# Side-chain swaps in a nanobody against RegB

The target was endoribonuclease RegB from Enterobacteria phage T4.

Target sequence: MTINTEVFIRRNKLRRHFESEFRQINNEIREASKAAGVSSFHLKYSQHLLDRAIQREIDETYVFELFHKIKDHVLEVNEFLSMPPRPDIDEDFIDGVEYRPGRLEITDGNLWLGFTVCKPNEKFKDPSLQCRMAIINSRRLPGKASKAVIKTQ

Starting nanobody sequence: EVQLLESGGGEVQPGGSLRLSCAASGFIISGSPLSWYRQAPGKQREWVSVILSDGSINYAESVKGRFTISRDNAKNTLYLQMSSLRAEDTAVYYCAKFGLKSYLMRRYWGQGTLVTVKP

The two are predicted to dock like this:
């Protein structure tokens, strides 16, 4: 199989850029969380998101701009992460308890980032949110109770 | 319908104490993140304290050691015990709930209760 040299170079350049940007974004979140007196969290990107940038299907500069605003919402994200997880069986549900939705979306009203929660483990004590979706849709509504939405402005 | 009703505000001398209450209805407080905010005249609303769903508690640096957040699950009521009050604590204090409103994660706000620390 022949590898296109230009695509290979672009892939490596974008991967390094994503790693550098997410390092900066996560540093901002740690500092903001410390200043607010709350536990921190860690943001991850997915391989799918990187592939879309490599294929020029998303504006990664705009995506990073929205990620950099998340530091201003650390209390909201922390409160979301603290919500009780949904029980696995109907019998464990308690009336009047508001359970954590399975997904978190963060948006400026036009760009929407979608996240799933990764549990802390022995290697990573802070919870992680993995970005699995980035779409442009200025008419998107918050949708159903199966997800939570944080608006940056 | 979620409702939050603050009470317990009033005038107090510097160094004095007050306990604010927030009566909640329409949800069970033990399963929700709950917080106190305050707004001094001409200033933006600022975060004071939070009690998270897992029971963990955090305070703004300016009130740490002087204010205590708590809740009484049987009465469905959130409290803020304030002590060593200072002039800069003068503000309208708001109770807030984090949760879903029309599918958005939003804070529900109470009407506020005024705390005045006289010089």
């Amino acid at each position: 199989m022949t590898i296109n040299t230009e695509v290979f170079i672009r892939r490596n350049k974008l991967r390094r850029h994503f790693e550098s940007e997410f390092r900066q974004i996560n540093n901002e979140i740690r500092e903001a969380s410390k200043a607010a007196g709350v536990s921190s969290f860690h943001l991850k990107y997915s391989q799918h998101l990187l592939d879309r940038a490599i294929q020029r299907e998303i504006d990664e500069t705009y995506v990073f701009e929205l990620f950099h605003k998340i530091k201003d919402h650390v209390l909201e994200v922390n409160e979301f992460l603290s919500m009780p997880p949904r029980p696995d069986i109907d019998e464990d549900f308690i009336d009047g308890v508001e359970y954590r939705p399975g997904r978190l979306e963060i948006t400026d009203g036009n760009l929407w980032l979608g996240f799933t929660v990764c549990k802390p483990n022995e290697k990573f004590k802070d919870p992680s949110l993995q970005c699995r979706m980035a779409i442009i849709n200025s008419r998107r509504l918050p949708g159903k109770a199966s997800k939570a939405v944080i608006k940056t402005q | 319908e979620v409702q939050l009703l603050e009470s317990g505000g009033g005038e107090v001398q510097p160094g004095g104490s007050l306990r604010l209450s927030c009566a909640a209805s329409g949800f069970i407080i033990s399963g929700s993140p709950l917080s106190w905010y305050r707004q001094a005249p001409g200033k933006q609303r600022e975060w004071v304290s939070v009690i998270l769903s897992d029971g963990s508690i955090n305070y703004a640096e300016s009130v740490k050691g002087r204010f205590t957040i708590s809740r009484d699950n049987a009465k469905n009521t959130l409290y803020l015990q304030m002590s060593s009050l200072r002039a800069e604590d003068t503000a309208v204090y708001y109770c807030a709930k984090f949760g879903l409103k029309s599918y958005l994660m939003r804070r529900y706000w109470g009407q506020g209760t005024l705390v005045t620390v006289k010089p």

Every structure and binding outcome here was computed, and none was measured.

## Round 1: I28T and R107Y

Swapping I28T in CDR1 and R107Y in CDR3 was predicted to be deleterious relative to the starting nanobody, the first reference. One swap made an aliphatic side chain smaller and more polar, and the other replaced a positive charge with an aromatic ring. Neither design could be placed reliably on RegB, so contacts offered no explanation. Both swaps were dropped.

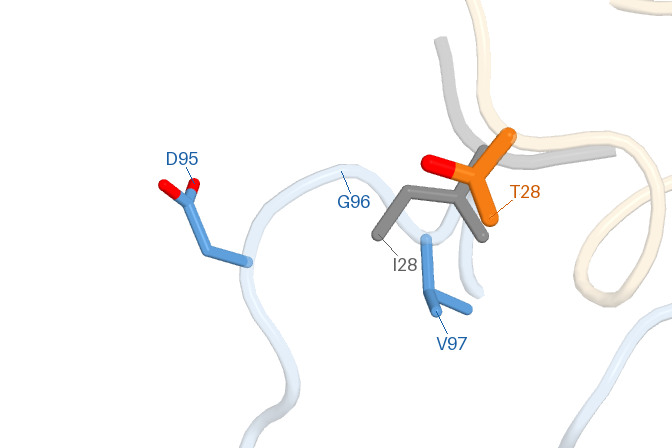
Close-up of I28T with target Asp95, Gly96 and Val97, showing the old side chain in gray, the new one in orange and target residues in blue. Throughout, dashed lines are the polar contacts of just the one model drawn; some don't hold up in repeat predictions, and the text doesn't count them.

## Round 2: L52N and F98L

L52N in CDR2, paired with F98L in CDR3, was predicted to destabilize the complex. The binder traded a hydrophobic leucine for an amide and an aromatic ring for a branched chain. Its position remained uncertain, neither swap could be blamed individually, and the reference stood.

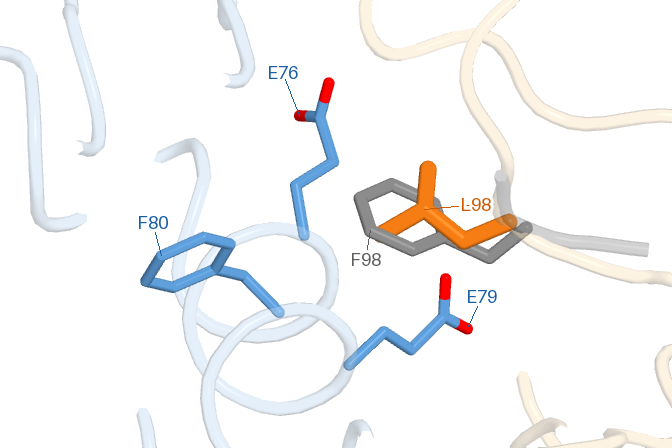
Close-up of F98L with target Glu76, Glu79 and Phe80.

## Round 3: R107N

On its own, R107N was predicted to be damaging. A long, positively charged CDR3 side chain became a short, neutral one. The lost charge or reach may have mattered, but there was no dependable model of the complex in which to check. The binder kept Arg107.

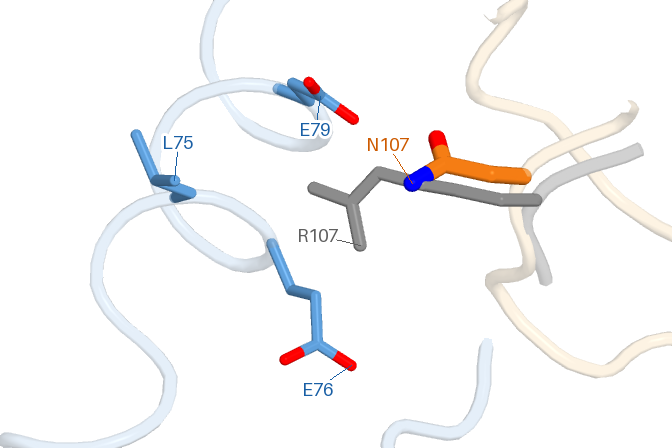
Close-up of R107N with target Leu75, Glu76 and Glu79.

## Round 4: Y103T and R107Y

The CDR3 pair Y103T and R107Y was predicted to be deleterious. It removed an aromatic ring at one position and introduced one at another, at the cost of a charge. No clear binding geometry emerged to explain the result, and the starting sequence remained the reference.

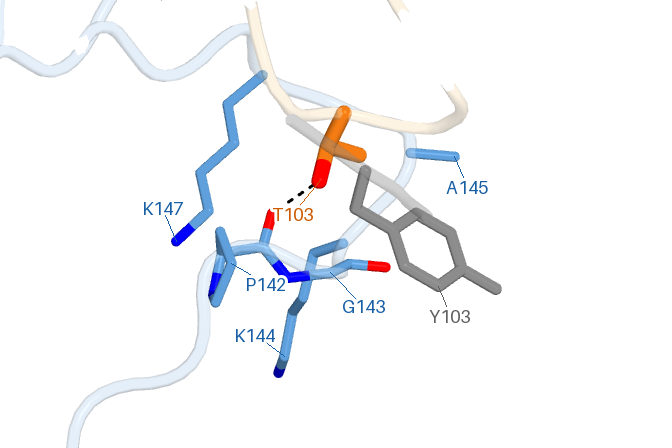
Close-up of Y103T with target Pro142, Gly143, Lys144, Ala145 and Lys147.

## Round 5: G31Y and Y103H

G31Y in CDR1 and Y103H in CDR3 were together predicted to stabilize the complex. The nanobody now took up a well-defined position. Its Tyr31 lay against target Pro84, Ile94 and Val97, offering these nonpolar loop residues a surface that glycine lacked.

Binder His103 rested on the target's Gly143, Lys144 and Ala145 and hydrogen-bonded to the Lys144 backbone, while its own backbone bonded to that of target Val149, in a strand. Either swap could have driven the gain, and both entered the new reference.

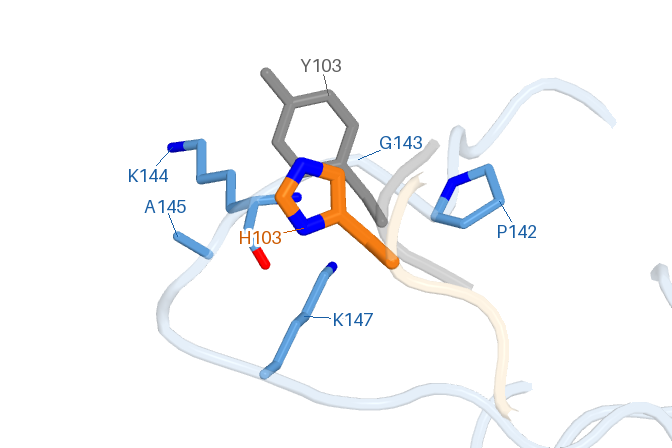
Close-up of Y103H with target Pro142, Gly143, Lys144, Ala145 and Lys147.

## Round 6: P33Y and G99N

Combining P33Y in CDR1 with G99N in CDR3 was predicted to be damaging. In the reference, binder Pro33 sat against target Glu79, and binder Gly99 grazed target Glu98. The variant had no reliable placement. Proline restricts a backbone and glycine permits unusual turns, so either swap may have disturbed a loop's shape. Neither was kept.

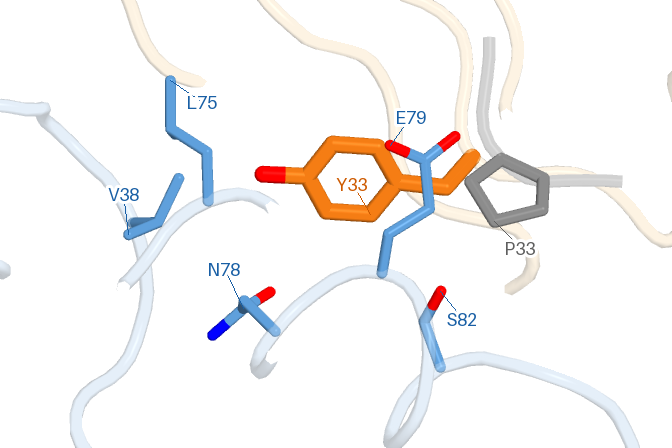
Close-up of P33Y with target Val38, Leu75, Asn78, Glu79 and Ser82.

## Round 7: F98V

The single CDR3 swap F98V was predicted to be strongly advantageous. Binder Phe98 had leaned on Glu76 and Glu79 in a target helix. Valine kept those partners and also reached target Leu75.

Elsewhere, binder Pro33, Val50 and Leu52 gained contact with target Ser82, Gly37 and Val38, respectively. Binder Leu52 and Ser53 let go of target Ser82, and binder Lys97 lost its salt bridge to target Glu98. The compact, branched valine probably let the nanobody seat itself better against the helix than the bulky ring had. This design became the reference.

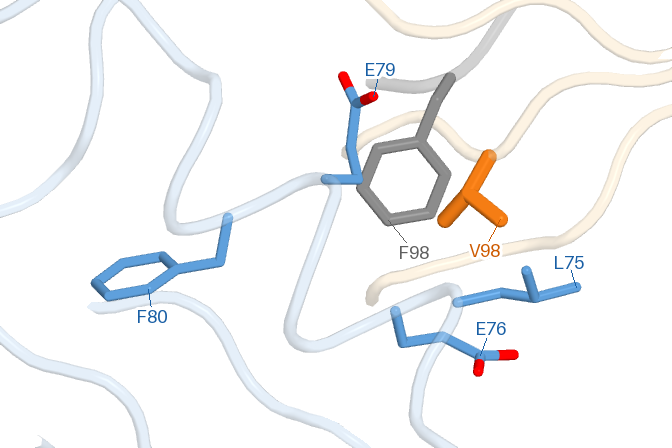
Close-up of F98V with target Leu75, Glu76, Glu79 and Phe80.

## Round 8: M105Y

M105Y in CDR3 was predicted to destabilize the complex severely. Binder Met105 had lodged between the target's helix (Glu76, Glu79, Phe80) and strand (Ala148, Ile150), with a backbone hydrogen bond to target Val149. Tyrosine instead met target Met83, Pro101 and Ala148, and that bond disappeared.

The whole nanobody shifted, gaining a hydrogen bond from its Ser35 to target Glu79 but losing contacts such as its Trp47 against target Ala36. The rigid, hydroxyl-tipped ring apparently did not fit the largely nonpolar site that methionine had occupied. The swap was discarded.

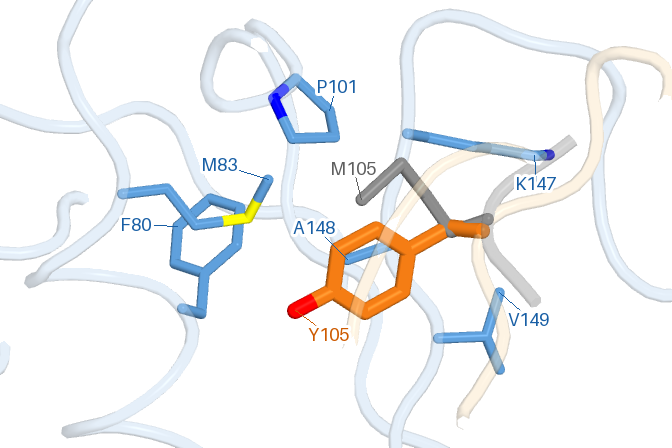
Close-up of M105Y, with the previous binder overlaid on the new pose, showing target Phe80, Met83, Pro101, Lys147, Ala148 and Val149.

## Round 9: Y31N

Y31N in CDR1 was predicted to be highly deleterious. The binder's tyrosine had covered target Pro84 and Val97, and with asparagine the nanobody could no longer be positioned with confidence. A small polar amide was plausibly a poor neighbor for this nonpolar patch. The reference retained Tyr31.

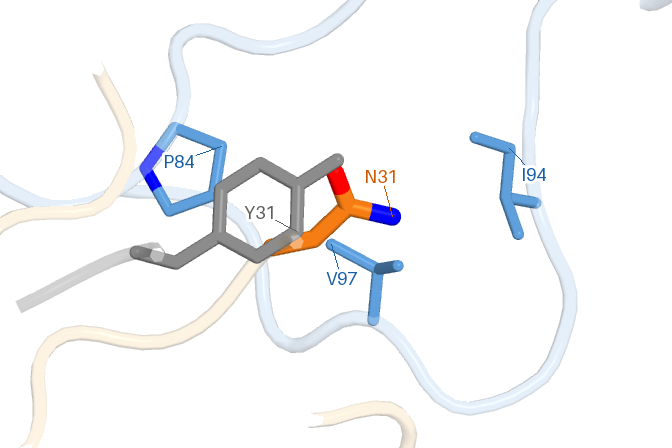
Close-up of Y31N with target Pro84, Ile94 and Val97.

## Round 10: S32R and M105F

Together, S32R in CDR1 and M105F in CDR3 were predicted to be roughly neutral. Binder Ser32 had only brushed target Glu79, whereas arginine formed a salt bridge with it. Binder Phe105 preserved methionine's contacts and added the target's Leu104.

However, binder Tyr31 came away from target Pro84 and Val97, and binder Pro33 from target Ser82. The gains and losses may have cancelled, a reminder that a new salt bridge need not improve a design. The reference was unchanged.

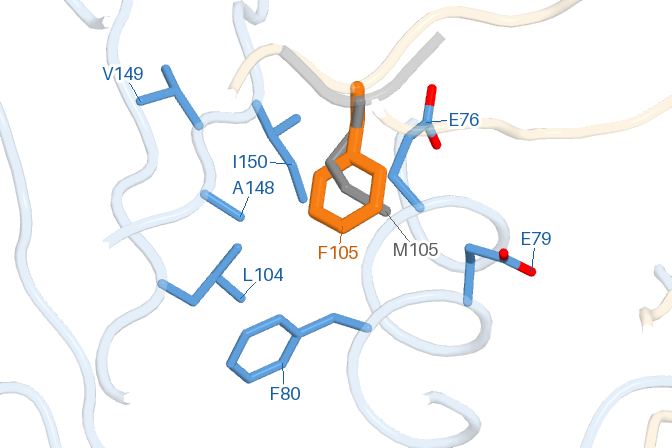
Close-up of M105F with target Glu76, Glu79, Phe80, Leu104, Ala148, Val149 and Ile150.

## Round 11: M105F and R107H

Pairing M105F with R107H was predicted to stabilize the complex slightly. Binder Phe105 kept methionine's packing partners and added target Leu104 and Val149, although its backbone hydrogen bond to Val149 was lost. A ring without tyrosine's hydroxyl seemed to suit this hydrophobic site.

Binder Arg107 had formed a salt bridge with target Glu76 and a hydrogen bond to the backbone of target Asp72. Histidine instead hydrogen-bonded to Glu76 and rested against target Leu75. The small gain could not be assigned to either swap alone, and both were carried into the new reference.

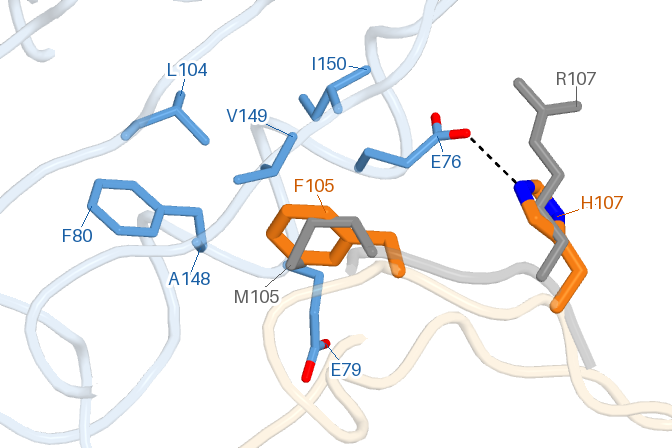
Close-up of M105F and R107H with target Glu76, Glu79, Phe80, Leu104, Ala148, Val149 and Ile150.

## Round 12: L100K

The CDR3 swap L100K was predicted to be severely damaging. Binder Leu100 had nestled among target Met83, Pro101 and Ala148, all nonpolar. With lysine, no dependable arrangement of the complex remained. Burying a charge there would cost its hydration without supplying an acidic partner, which likely explained the result. Leucine stayed.

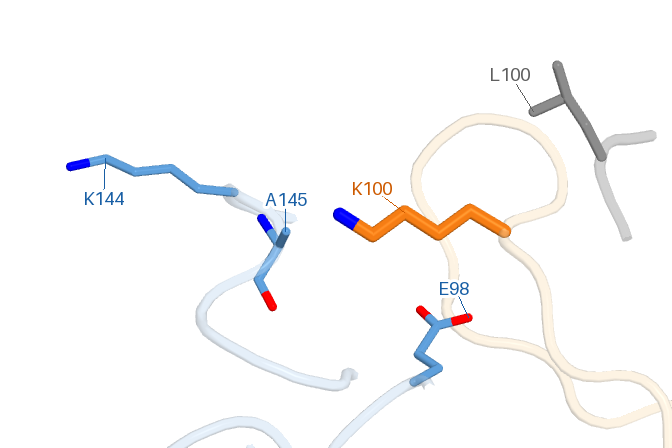
Close-up of L100K, with the previous binder overlaid on the new pose, showing target Glu98, Lys144 and Ala145.

## Round 13: L52Y and F105L

L52Y in CDR2 with F105L in CDR3 was predicted to destabilize the complex greatly. Binder Leu52 had touched target Val38, and binder Phe105 had bridged the target's helix and strand. The variant's placement was uncertain. Tyrosine may have crowded the first site, or leucine may have lacked the reach of phenylalanine and methionine at the second. The pair was rejected.

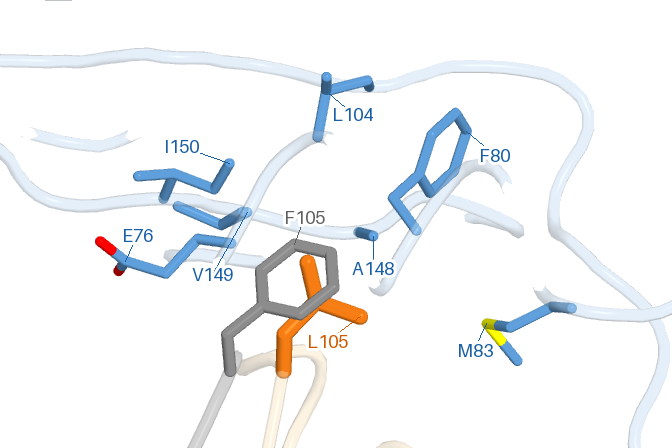
Close-up of F105L with target Glu76, Phe80, Met83, Leu104, Ala148, Val149 and Ile150.

## Round 14: H103D and F105M

H103D and the reversion F105M were predicted to be strongly deleterious in combination. Binder His103 had lain against target Pro142 and Gly143 and hydrogen-bonded to the backbone of target Lys147. Aspartate bonded instead to the backbones of target Gly143, Lys144 and Ala145. Binder Met105 regained its backbone bond to target Val149 but lacked the ring's packing against target Glu76, Leu104 and Val149. Binder Ser32 also lost its hydrogen bond to target Glu79.

Because methionine had served well earlier, the cost of partly burying aspartate's charge was a plausible cause, though this round did not isolate it. Neither swap was retained.

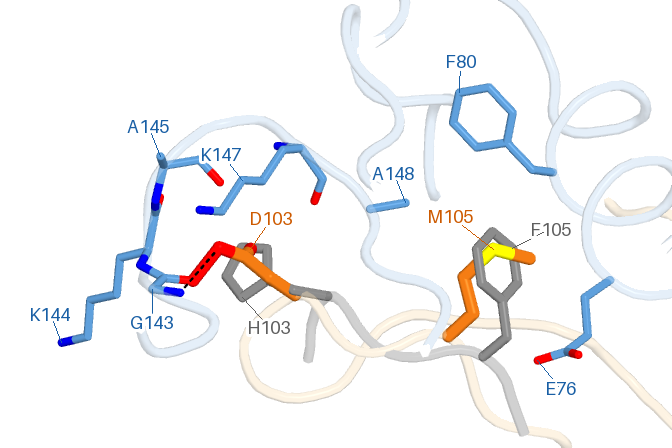
Close-up of F105M and H103D with target Glu76, Phe80, Gly143, Lys144, Ala145, Lys147 and Ala148.

## Round 15: Y31V

Y31V was predicted to be tolerated, with little net change. Valine gave up tyrosine's contacts with target Pro84 and Val97 and only skimmed target Ser82. The bond from binder Ser32 to target Glu79 was lost, while binder Trp47 and Phe105 gained hydrogen bonds to the backbones of target Ala36 and Val149, respectively.

The ring therefore appeared dispensable, suggesting that asparagine's earlier penalty involved its polarity or backbone preferences more than lost packing. The reference kept Tyr31.

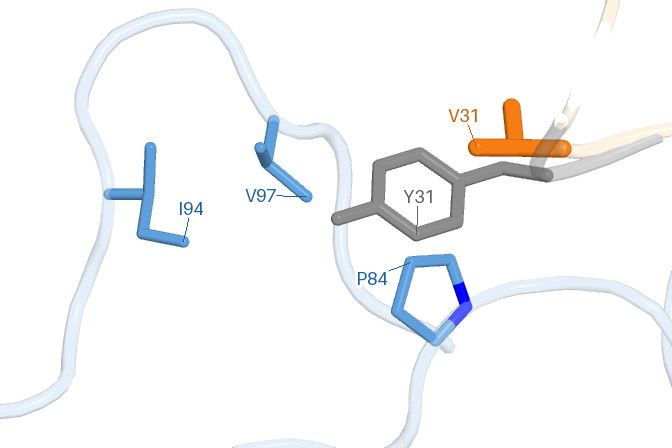
Close-up of Y31V with target Pro84, Ile94 and Val97.

## Round 16: K97Y and F105N

The CDR3 swaps K97Y and F105N were predicted to be very damaging. The first removed the charge behind binder Lys97's salt bridge to target Glu79. The second put a small amide where a ring had met target Phe80, Leu104 and Ile150. The nanobody no longer settled convincingly on RegB, and either loss could have been responsible. Both swaps were dropped.

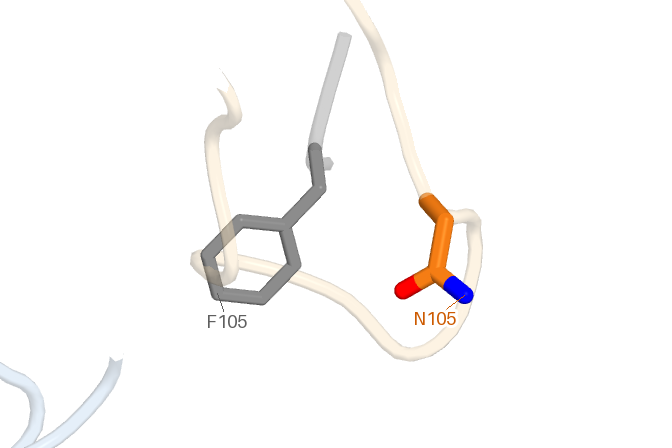
Close-up of F105N, with the previous binder overlaid on the new pose and no target residues drawn.

## Round 17: Y31N and L104I

Y31N in CDR1 with L104I in CDR3 was predicted to destabilize the complex. Binder Asn31 made no lasting contact where tyrosine had met target Pro84 and Val97. The binder's Leu104 had touched target Pro142, Val149 and Lys151, and isoleucine, which branches nearer the backbone, lost Val149.

Binder Ser32, Pro33 and Leu52 also lost contacts, although binder Trp47 and Phe105 gained some. The direction agreed with Y31N alone, but the contribution of L104I remained unresolved. The reference stood.

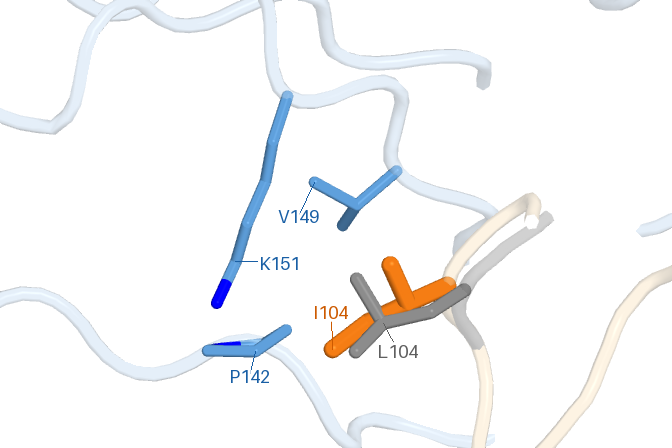
Close-up of L104I with target Pro142, Val149 and Lys151.

## The resulting design

The best design was the reference from round 11, carrying G31Y, F98V, Y103H, M105F and R107H. Together these swaps were predicted to stabilize the complex greatly relative to the start, and the interface was modelled with confidence.

Final nanobody sequence: EVQLLESGGGEVQPGGSLRLSCAASGFIISYSPLSWYRQAPGKQREWVSVILSDGSINYAESVKGRFTISRDNAKNTLYLQMSSLRAEDTAVYYCAKVGLKSHLFRHYWGQGTLVTVKP

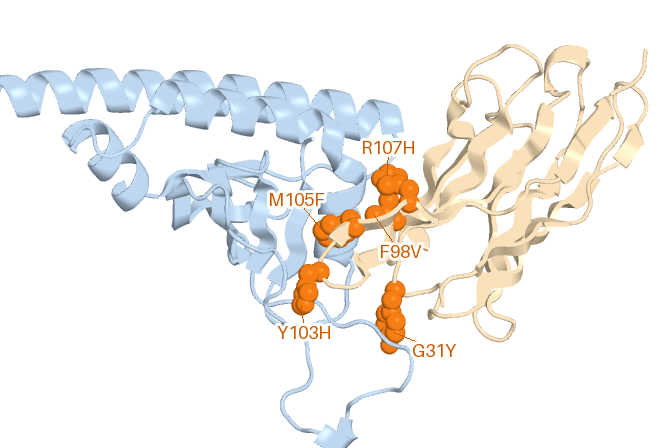
The whole final complex, with RegB in pale blue, the nanobody in pale orange and side chains that differ from the start as orange spheres.

## What RegB wants from a binder

The predictions favored a CDR3 spanning the target's helix around Glu76 to Phe80 and its strand around Ala148 to Ile150. Valine in place of phenylalanine at binder position 98 gave the clearest single gain. Binder position 105 suited phenylalanine or methionine, and position 100 suited nonpolar leucine. The binder's His103 and Leu104 lined the strand and its preceding loop, with His103 pairing backbone to backbone with target Val149.

Around this core, the favored design offered polar partners to the helix: binder Lys97 and Ser32 for target Glu79, and binder His107 for target Glu76, though their separate contributions were untested. Binder position 31 accepted tyrosine or valine, while binder Trp47, Val50, Leu52 and Asn58 covered target Ala36 to Val38.

The predictions most clearly disfavored lysine at binder position 100, tyrosine at 105 and asparagine at 31, each of which brought polar groups toward nonpolar target surface. Aspartate at 103, leucine or asparagine at 105, and replacements of binder Pro33, Leu52, Lys97 or Gly99 were also suspect, but were tried only in pairs. Overall, the models favored well-fitted hydrophobic side chains at the center of the interface, and extra hydrogen bonds or salt bridges did not guarantee a predicted gain.